Side-chain preferences of a minibinder against ribosomal-protein-alanine N-acetyltransferase

The target was ribosomal-protein-alanine N-acetyltransferase from Eubacteriales: MNINLETERLILRNLTPDDYREVFKWCGDPDVARYMVYPVYTKAEDVKAWLETLDPDSPDDYDAGIVLKETGDLIGSGGLYYWEEEDLWTIGYNLRKDQWGNGYAAEMIRAVLELVRSQRDVRGIRGTFARENNRSRRVMEKLGMTYEKDVILTKLDGSSSYPGEEYRRLFR

The starting design was an 84-residue minibinder: SSNLKAFLTYEQTIKMAELMIKLYEMKERGEGGKPEIYVNMSKKDYEELKKLLKELKEAAGKENEQEANVKAMLFILRLRHRNR

The predicted pose of the binder on its target:
């Protein structure tokens, strides 16, 4: 879906392939990618290849770049992604490590959720995170989400499985 | 485009696709028990990944091997960014 939103501190817009150097700042950071199921990016060109796959016409993907108004910097990405199996929207987000602790993830998700709800009948939202990831737990809590179940998260390089949690918020 | 290079080797793309498919099937059969296995794929994504894996295996050593590898790899990468 095409996104052009403004919050108190953020501009939310679609990513383009030309954003790849700025996107690499978090996709290439092992601390940001620590709990992701895929390997961390090691080449900025691979990020550009991924950005070329994005489909802004997909009705199931509200995916935004996060621009900080104060600096004009692209600081992260995320949004809402339709999970058809349960009729829930999965939340997702990543921020540059130097931008953590400012409430930007929750501010972005609230704005994107408002957009999705203006265009769709939204039953609820869900999110998953590693049990030890207290930053993601706090974001879920700021969004009014509550614990639903335990899950097993698996690294797709085959290296490990680890405990995680799913949180939800239902609107109907 | 023709300028896209495979981030993953043929063998790595096969292994990652096979693991993702296995995890999906285990989840659907309940083999993880509790807690449930987390899988970042819908049924639609699972069916498409199986198709891409079949095409990739059939392309081994043929003219279209690189194209098939890039296609399967980019599909896997697209799923990566739907969750953190």
């Amino acid at each position: 879906m095409n996104i052009n939103l403004e919050t108190e501190r953020l501009i939310l817009r679609n990513l383009t392939p030309d954003d790849y150097r700025e996107v690499f700042k978090w996709c290439g950071d092992p601390d940001v990618a620590r709990y992701m199921v895929y390997p961390v990016y090691t080449k900025a060109e691979d990020v550009k290849a991924w950005l070329e796959t994005l489909d802004p016409d997909s009705p199931d993907d509200y995916d935004a770049g996060i621009v900080l108004k104060e600096t004009g910097d692209l600081i992260g990405s995320g949004g809402l992604y339709y999970w058809e199996e349960e009729d829930l929207w999965t939340i997702g987000y990543n921020l540059r490590k130097d931008q953590w602790g400012n409430g930007y993830a929750a501010e972005m998700i609230r704005a994107v959720l408002e957009l999705v709800r203006s265009q769709r009948d939204v039953r609820g939202i869900r999110g998953t995170f590693a049990r030890e990831n207290n930053r993601s737990r706090r974001v879920m809590e700021k969004l009014g989400m509550t614990y639903e179940k335990d899950v097993i998260l698996t690294k797709l390089d085959g290296s490990s499985s680890y405990p995680g949690e799913e949180y939800r918020r239902l609107f109907r | 485009s023709s300028n896209l290079k495979a981030f993953l080797t043929y063998e790595q793309t096969i292994k990652m696709a096979e693991l993702m498919i296995k995890l999906y099937e285990m989840k659907e059969r309940g083999e993880g028990g509790k807690p449930e296995i987390y899988v970042n794929m819908s049924k639609k994504d699972y069916e498409e990944l199986k198709k891409l894996l079949k095409e990739l295996k059939e392309a081994a050593g043929k003219e279209n091997e690189q194209e098939a590898n890039v296609k399967a790899m980019l599909f896997i990468l697209r799923l990566r960014h739907r969750n953190r």

The site had three main parts. Binder helix 1 lay against target residues Y38, P39, T154 and L156. The following binder loop ran along the target strand around I152, pairing backbone to backbone. Binder helix 3 met target A49, W50 and T53, while the binder's last residues reached target D61, Y81 and Y93.

All structures, and all gains, losses and neutral results, were computed rather than measured. Each candidate was made from, and compared with, the best design so far, called the incumbent.

1. L4T replaced a leucine in the binder's N-terminal loop that rested on target A49. The predicted effect was neutral, and the starting design remained the incumbent. T4 kept no steady contact, but others appeared elsewhere, including binder F7 against target P39. The leucine's contact was apparently dispensable or easily offset.

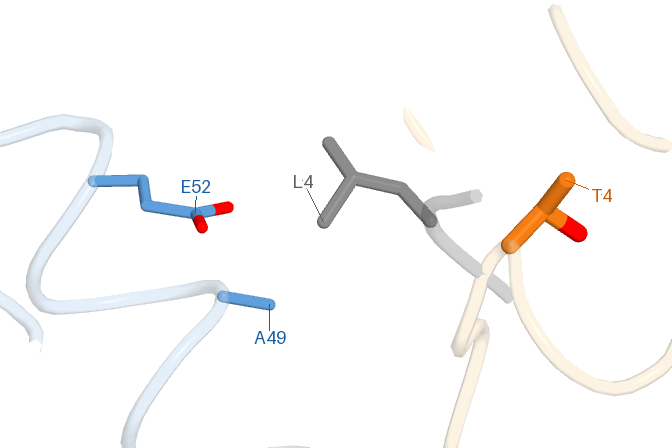
L4T near target A49 and E52, with the old side chain gray, the new one orange and target residues blue. Dashes in these pictures mark polar contacts in a single prediction; a bond that most other predictions lack is treated as absent in the text.

2. H81W changed a helix 3 histidine that lay against target W50. The candidate ranked far lower and was dropped. It could not be placed on the target with confidence, so its contacts are unknown. The larger indole may not have fitted the space available to histidine.

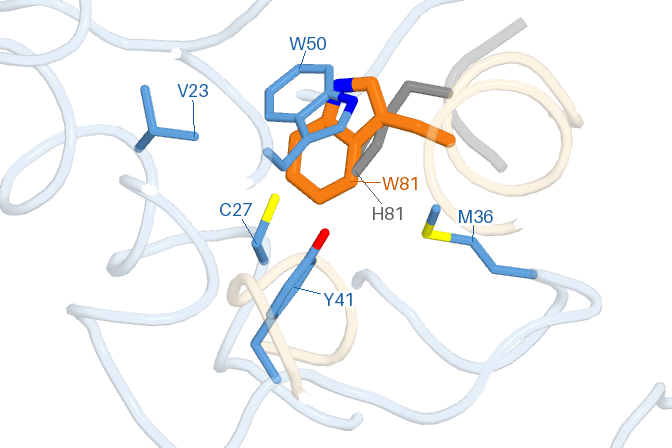
H81W, superimposed on the earlier design's pose, with target V23, C27, M36, Y41 and W50.

3. S42T added a methyl group to a loop serine that grazed target W83, E84 and E85. The ranking hardly moved, and serine stayed. T42 sat more firmly against those residues, but binder R82 lost its packing with target Y81, as did binder R84 with target G92, possibly cancelling any benefit.

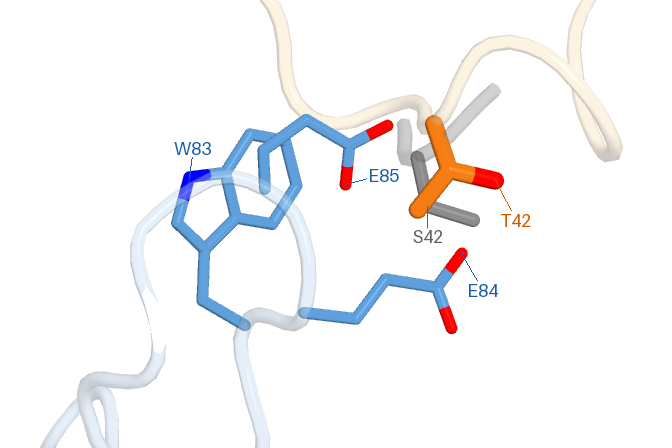
S42T beside target W83, E84 and E85.

4. N40P and R78K were made together. Loop residue N40 had no lasting target contact, and R78, in helix 3, only brushed target W50 and T53. The pair was predicted to boost binding, and the candidate became the incumbent. P40 now met target L156, K78 remained at the margin, and binder M16 lost contact with target P39. Proline may have stiffened the loop while adding nonpolar surface, but neither substitution was tested alone.

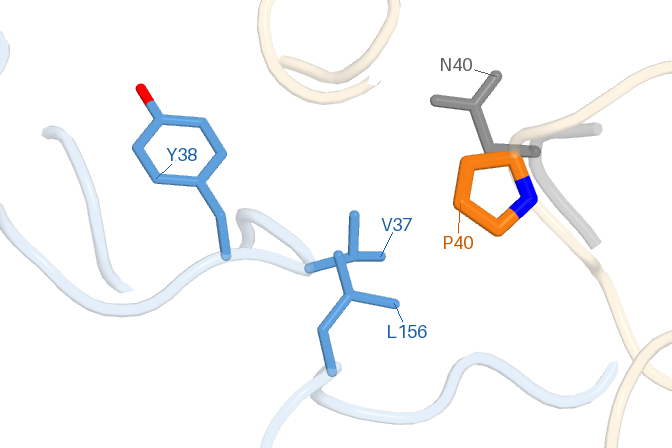
N40P with target V37, Y38 and L156.

5. N83D and R84L altered the binder's C-terminus. N83 had no regular partner, whereas R84 lay against target Y93 and F129 and hydrogen-bonded to target S136 and the T128 backbone. The candidate ranked level with the incumbent and was not kept. D83 grazed target M36, and L84 settled against target Y35. The arginine's hydrogen bonds in that arrangement thus seemed replaceable.

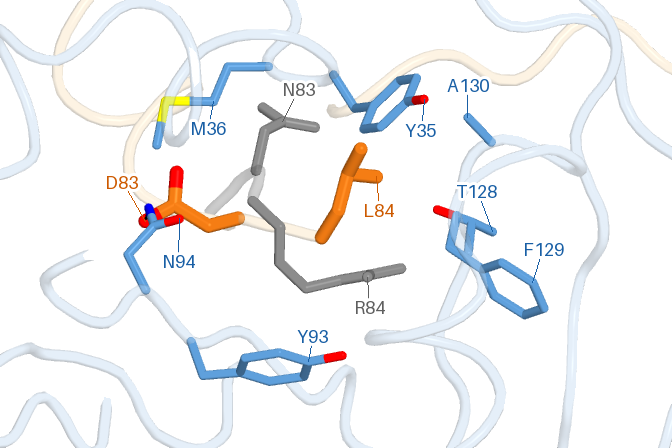
R84L and N83D among target Y35, M36, Y93, T128 and F129.

6. N83D was next made alone, at the same unengaged end of helix 3. Its predicted effect was neutral, leaving the incumbent in place. D83 lightly touched target V37 and T128, and binder R84 gained a hydrogen bond to the backbone of target Y93. The negative charge was probably tolerated because the position was peripheral.

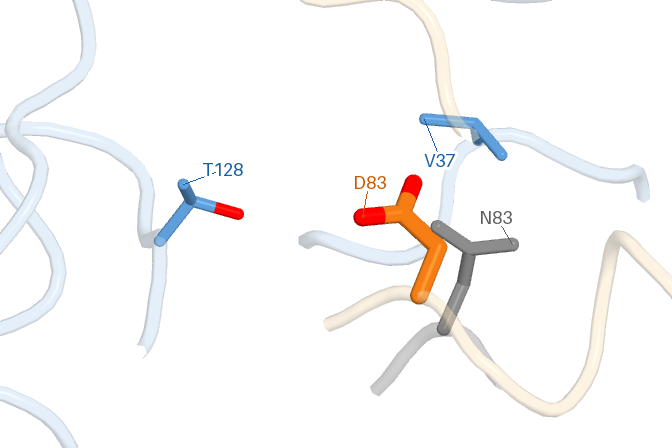
N83D near target V37 and T128.

7. P35A replaced a loop proline that lay along target D150, V151 and I152. The candidate ranked higher and became the incumbent. A35 preserved that packing, and neighboring binder E36 gained a backbone hydrogen bond with target D150. Removing the proline ring plausibly freed the loop to pair more fully with the target strand.

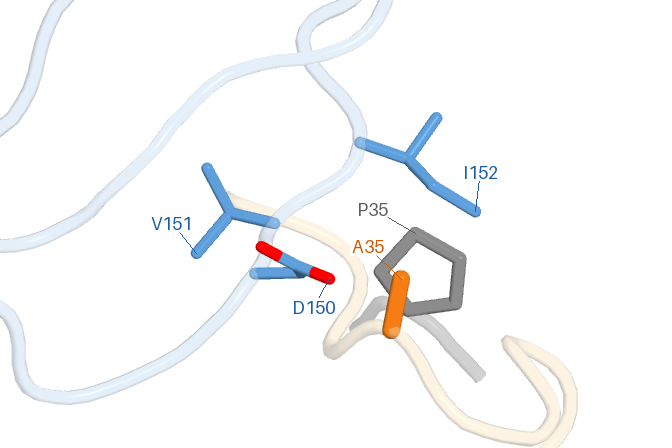
P35A along target D150, V151 and I152.

8. S2D and G32I changed two loop residues: S2 had no persistent target contact, and G32 skimmed target I152. The predicted effect was strongly negative, and both were discarded. Neither new residue engaged the target. Binder L19 lost target L156 and binder S42 lost target E85, although binder R84 gained target M36. A branched residue in place of glycine may have distorted the loop, but a contribution from S2D cannot be excluded.

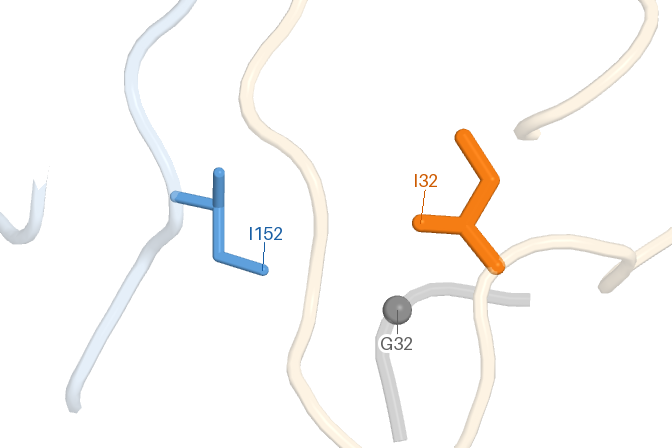
G32I with target I152.

9. L4A shortened a leucine that, in this incumbent, had no stable target contact. Predicted binding was essentially unchanged, and leucine was retained. A4 was likewise unengaged, and contacts elsewhere were both gained and lost. As with threonine, the result suggested that position 4 contributed little.

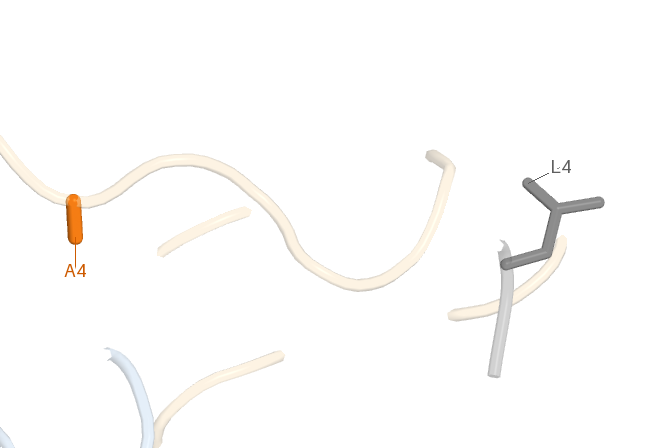
L4A, with the old binder superimposed on the new pose and no target residue near enough to draw.

10. E36F replaced the loop glutamate that formed a salt bridge with target K149 and backbone hydrogen bonds with target D150 and I152. It was predicted to diminish binding sharply and was rejected. F36 kept the backbone bonds and lay against target K149 and V151, but the salt bridge was gone, and binder A35 lost its packing with target D150 and V151. Aromatic contact apparently could not make up for the missing charge pair and the disturbed neighbor.

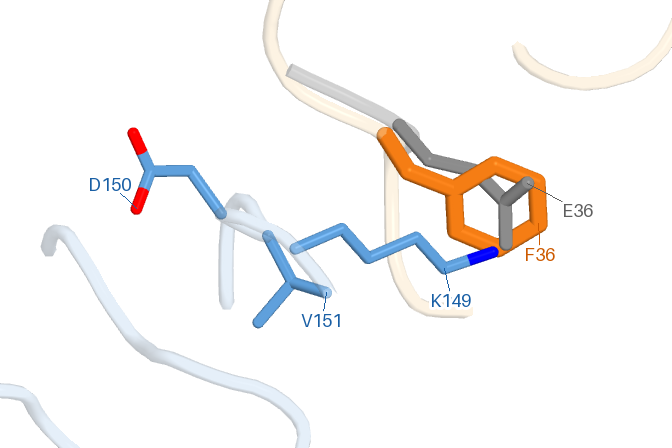
E36F beside target K149, D150 and V151.

11. L19F enlarged a helix 1 leucine that contacted target L156. The candidate ranked about the same and was not adopted. F19 spread across target T154, L156 and G158, while binder M16 lost its contact with target L156. The ring may have redistributed packing without improving it.

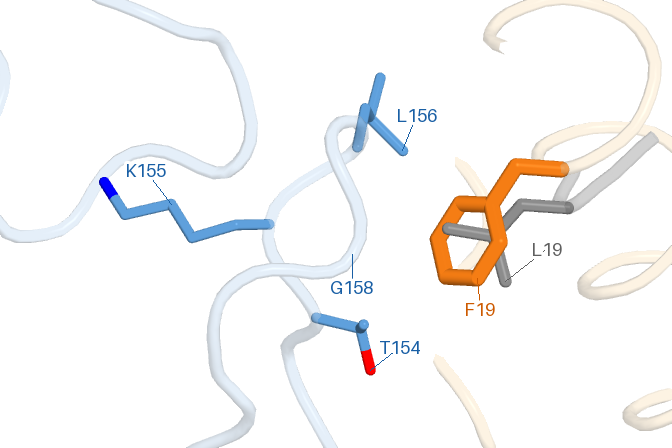
L19F with target T154, K155, L156 and G158.

12. L23F, one helical turn along, changed a leucine resting on target T154. The predicted effect was negative, so the incumbent stood. F23 still touched target T154, but binder L19 shifted from target L156 to D157. The bulkier ring probably nudged helix 1, exchanging a leucine–leucine contact for a less suitable one with a charged residue.

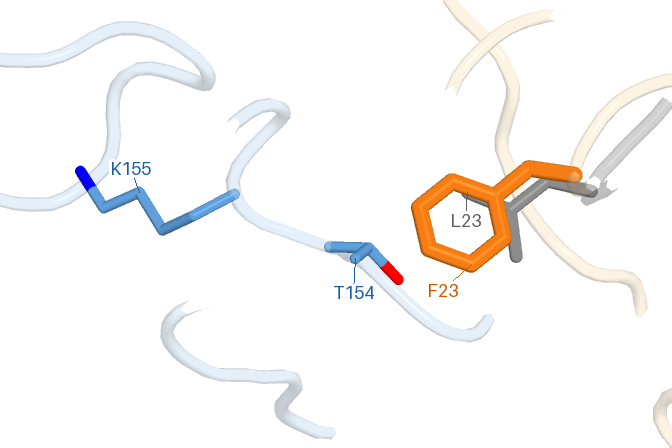
L23F beside target T154 and K155.

13. S2A removed the hydroxyl from a serine near the N-terminus that had no steady partner. The ranking was effectively unchanged, and the substitution was not carried forward. A2 also stayed clear of the target, which likely explains the indifference.

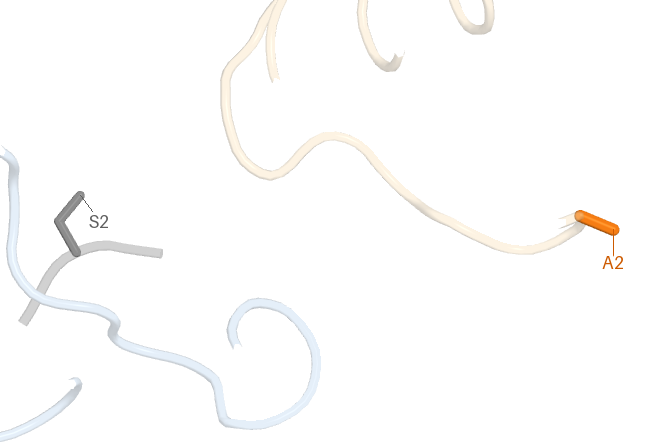
S2A, with the old binder overlaid on the new pose and no target residue within drawing range.

14. M16V and L23T altered helix 1, where M16 contacted target L156 and L23 contacted target T154. This candidate ranked far lower and was set aside. No reliable bound arrangement emerged. Both replacements are shorter and β-branched, so they may have weakened the helix and its packing, though their separate effects were not resolved.

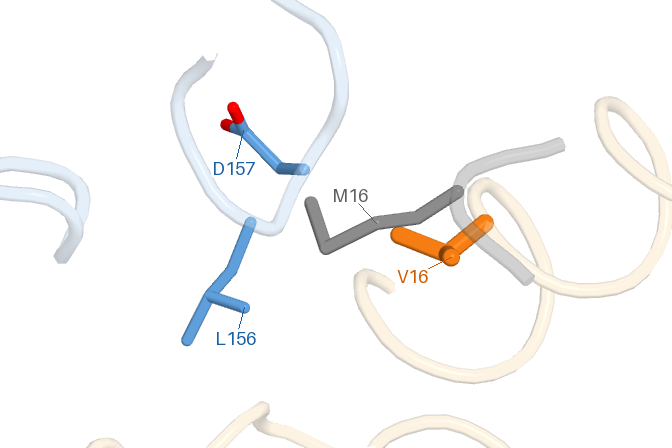
M16V with target L156 and D157.

15. R80A truncated a helix 3 arginine that lay against target Y38, P39 and L156. The predicted effect was positive, and the candidate took over as incumbent. A80 only grazed target V37, Y38 and L156, but binder M16 gained target P39 and D157, and binder L4 gained target E52. Removing a long, charged side chain from this largely nonpolar patch may have let helix 1 settle closer.

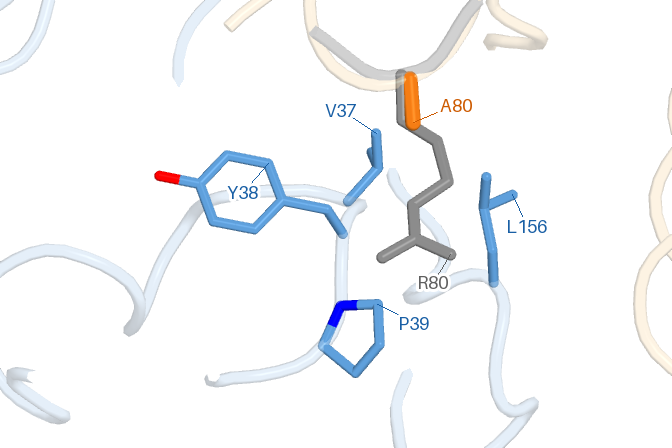
R80A among target V37, Y38, P39 and L156.

16. L23F was tested in the incumbent containing A80, where L23 still rested on target T154. The candidate ranked lower and was not kept. F23 maintained that contact, and binder L19 again moved from target L156 to D157. Binder P40 gained target L156, while binder R82 lost a hydrogen bond to the backbone of target D60. The repeated shift supported the inference that a ring here displaces helix 1.

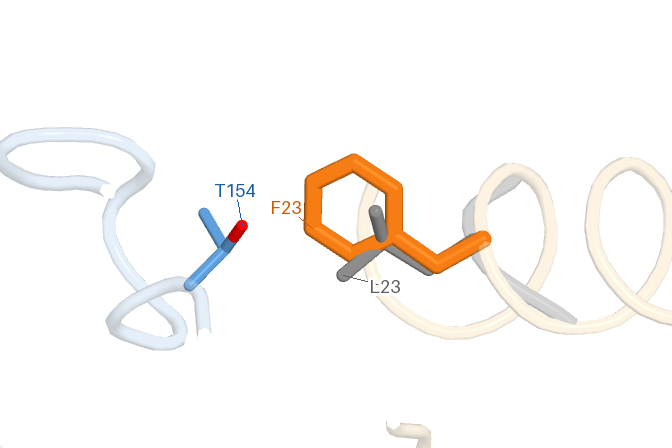
L23F against target T154.

The best design carried P35A, N40P, R78K and R80A, had a confidently predicted interface, and ranked far higher than the start: SSNLKAFLTYEQTIKMAELMIKLYEMKERGEGGKAEIYVPMSKKDYEELKKLLKELKEAAGKENEQEANVKAMLFILKLAHRNR

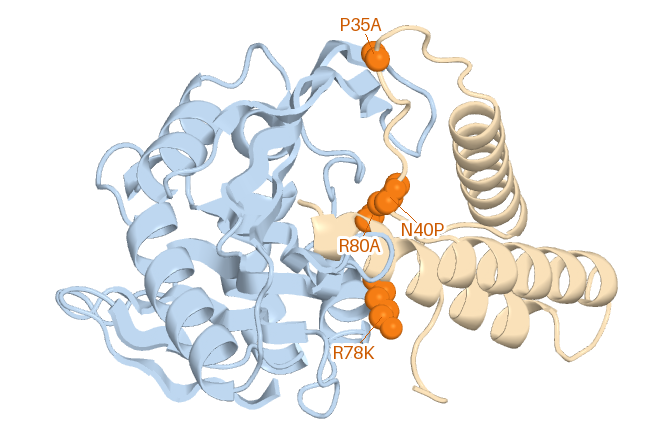
The final complex, with the target pale blue, the binder pale orange and side chains that differ from the start as orange spheres.

Along the target strand, the predictions favored a binder loop able to pair with the backbone of target D150 and I152. Alanine served better than proline at binder position 35, and glutamate at 36, opposite target K149, far better than phenylalanine. Binder Y38 extended this pairing but was never varied. Against target T154 and L156, they favored the nonpolar helix face formed by binder M16, L19, M20 and L23. Phenylalanine was tolerated at 19 but disfavored at 23, and shortening 16 and 23 together was strongly disfavored.

In helix 3, the predictions preferred a small side chain at 80 and histidine over tryptophan at 81, beside target W50. Binder L74 and L77 covered target A49, and binder R82 paired with target D61, although none was varied. Binder P40 and K78 were supported only as a pair, while positions 4, 42, 83 and 84 tolerated the substitutions tried. The changes to avoid were added bulk at 23 or 81, trading the charge at 36 for a ring, and the combinations M16V with L23T and S2D with G32I.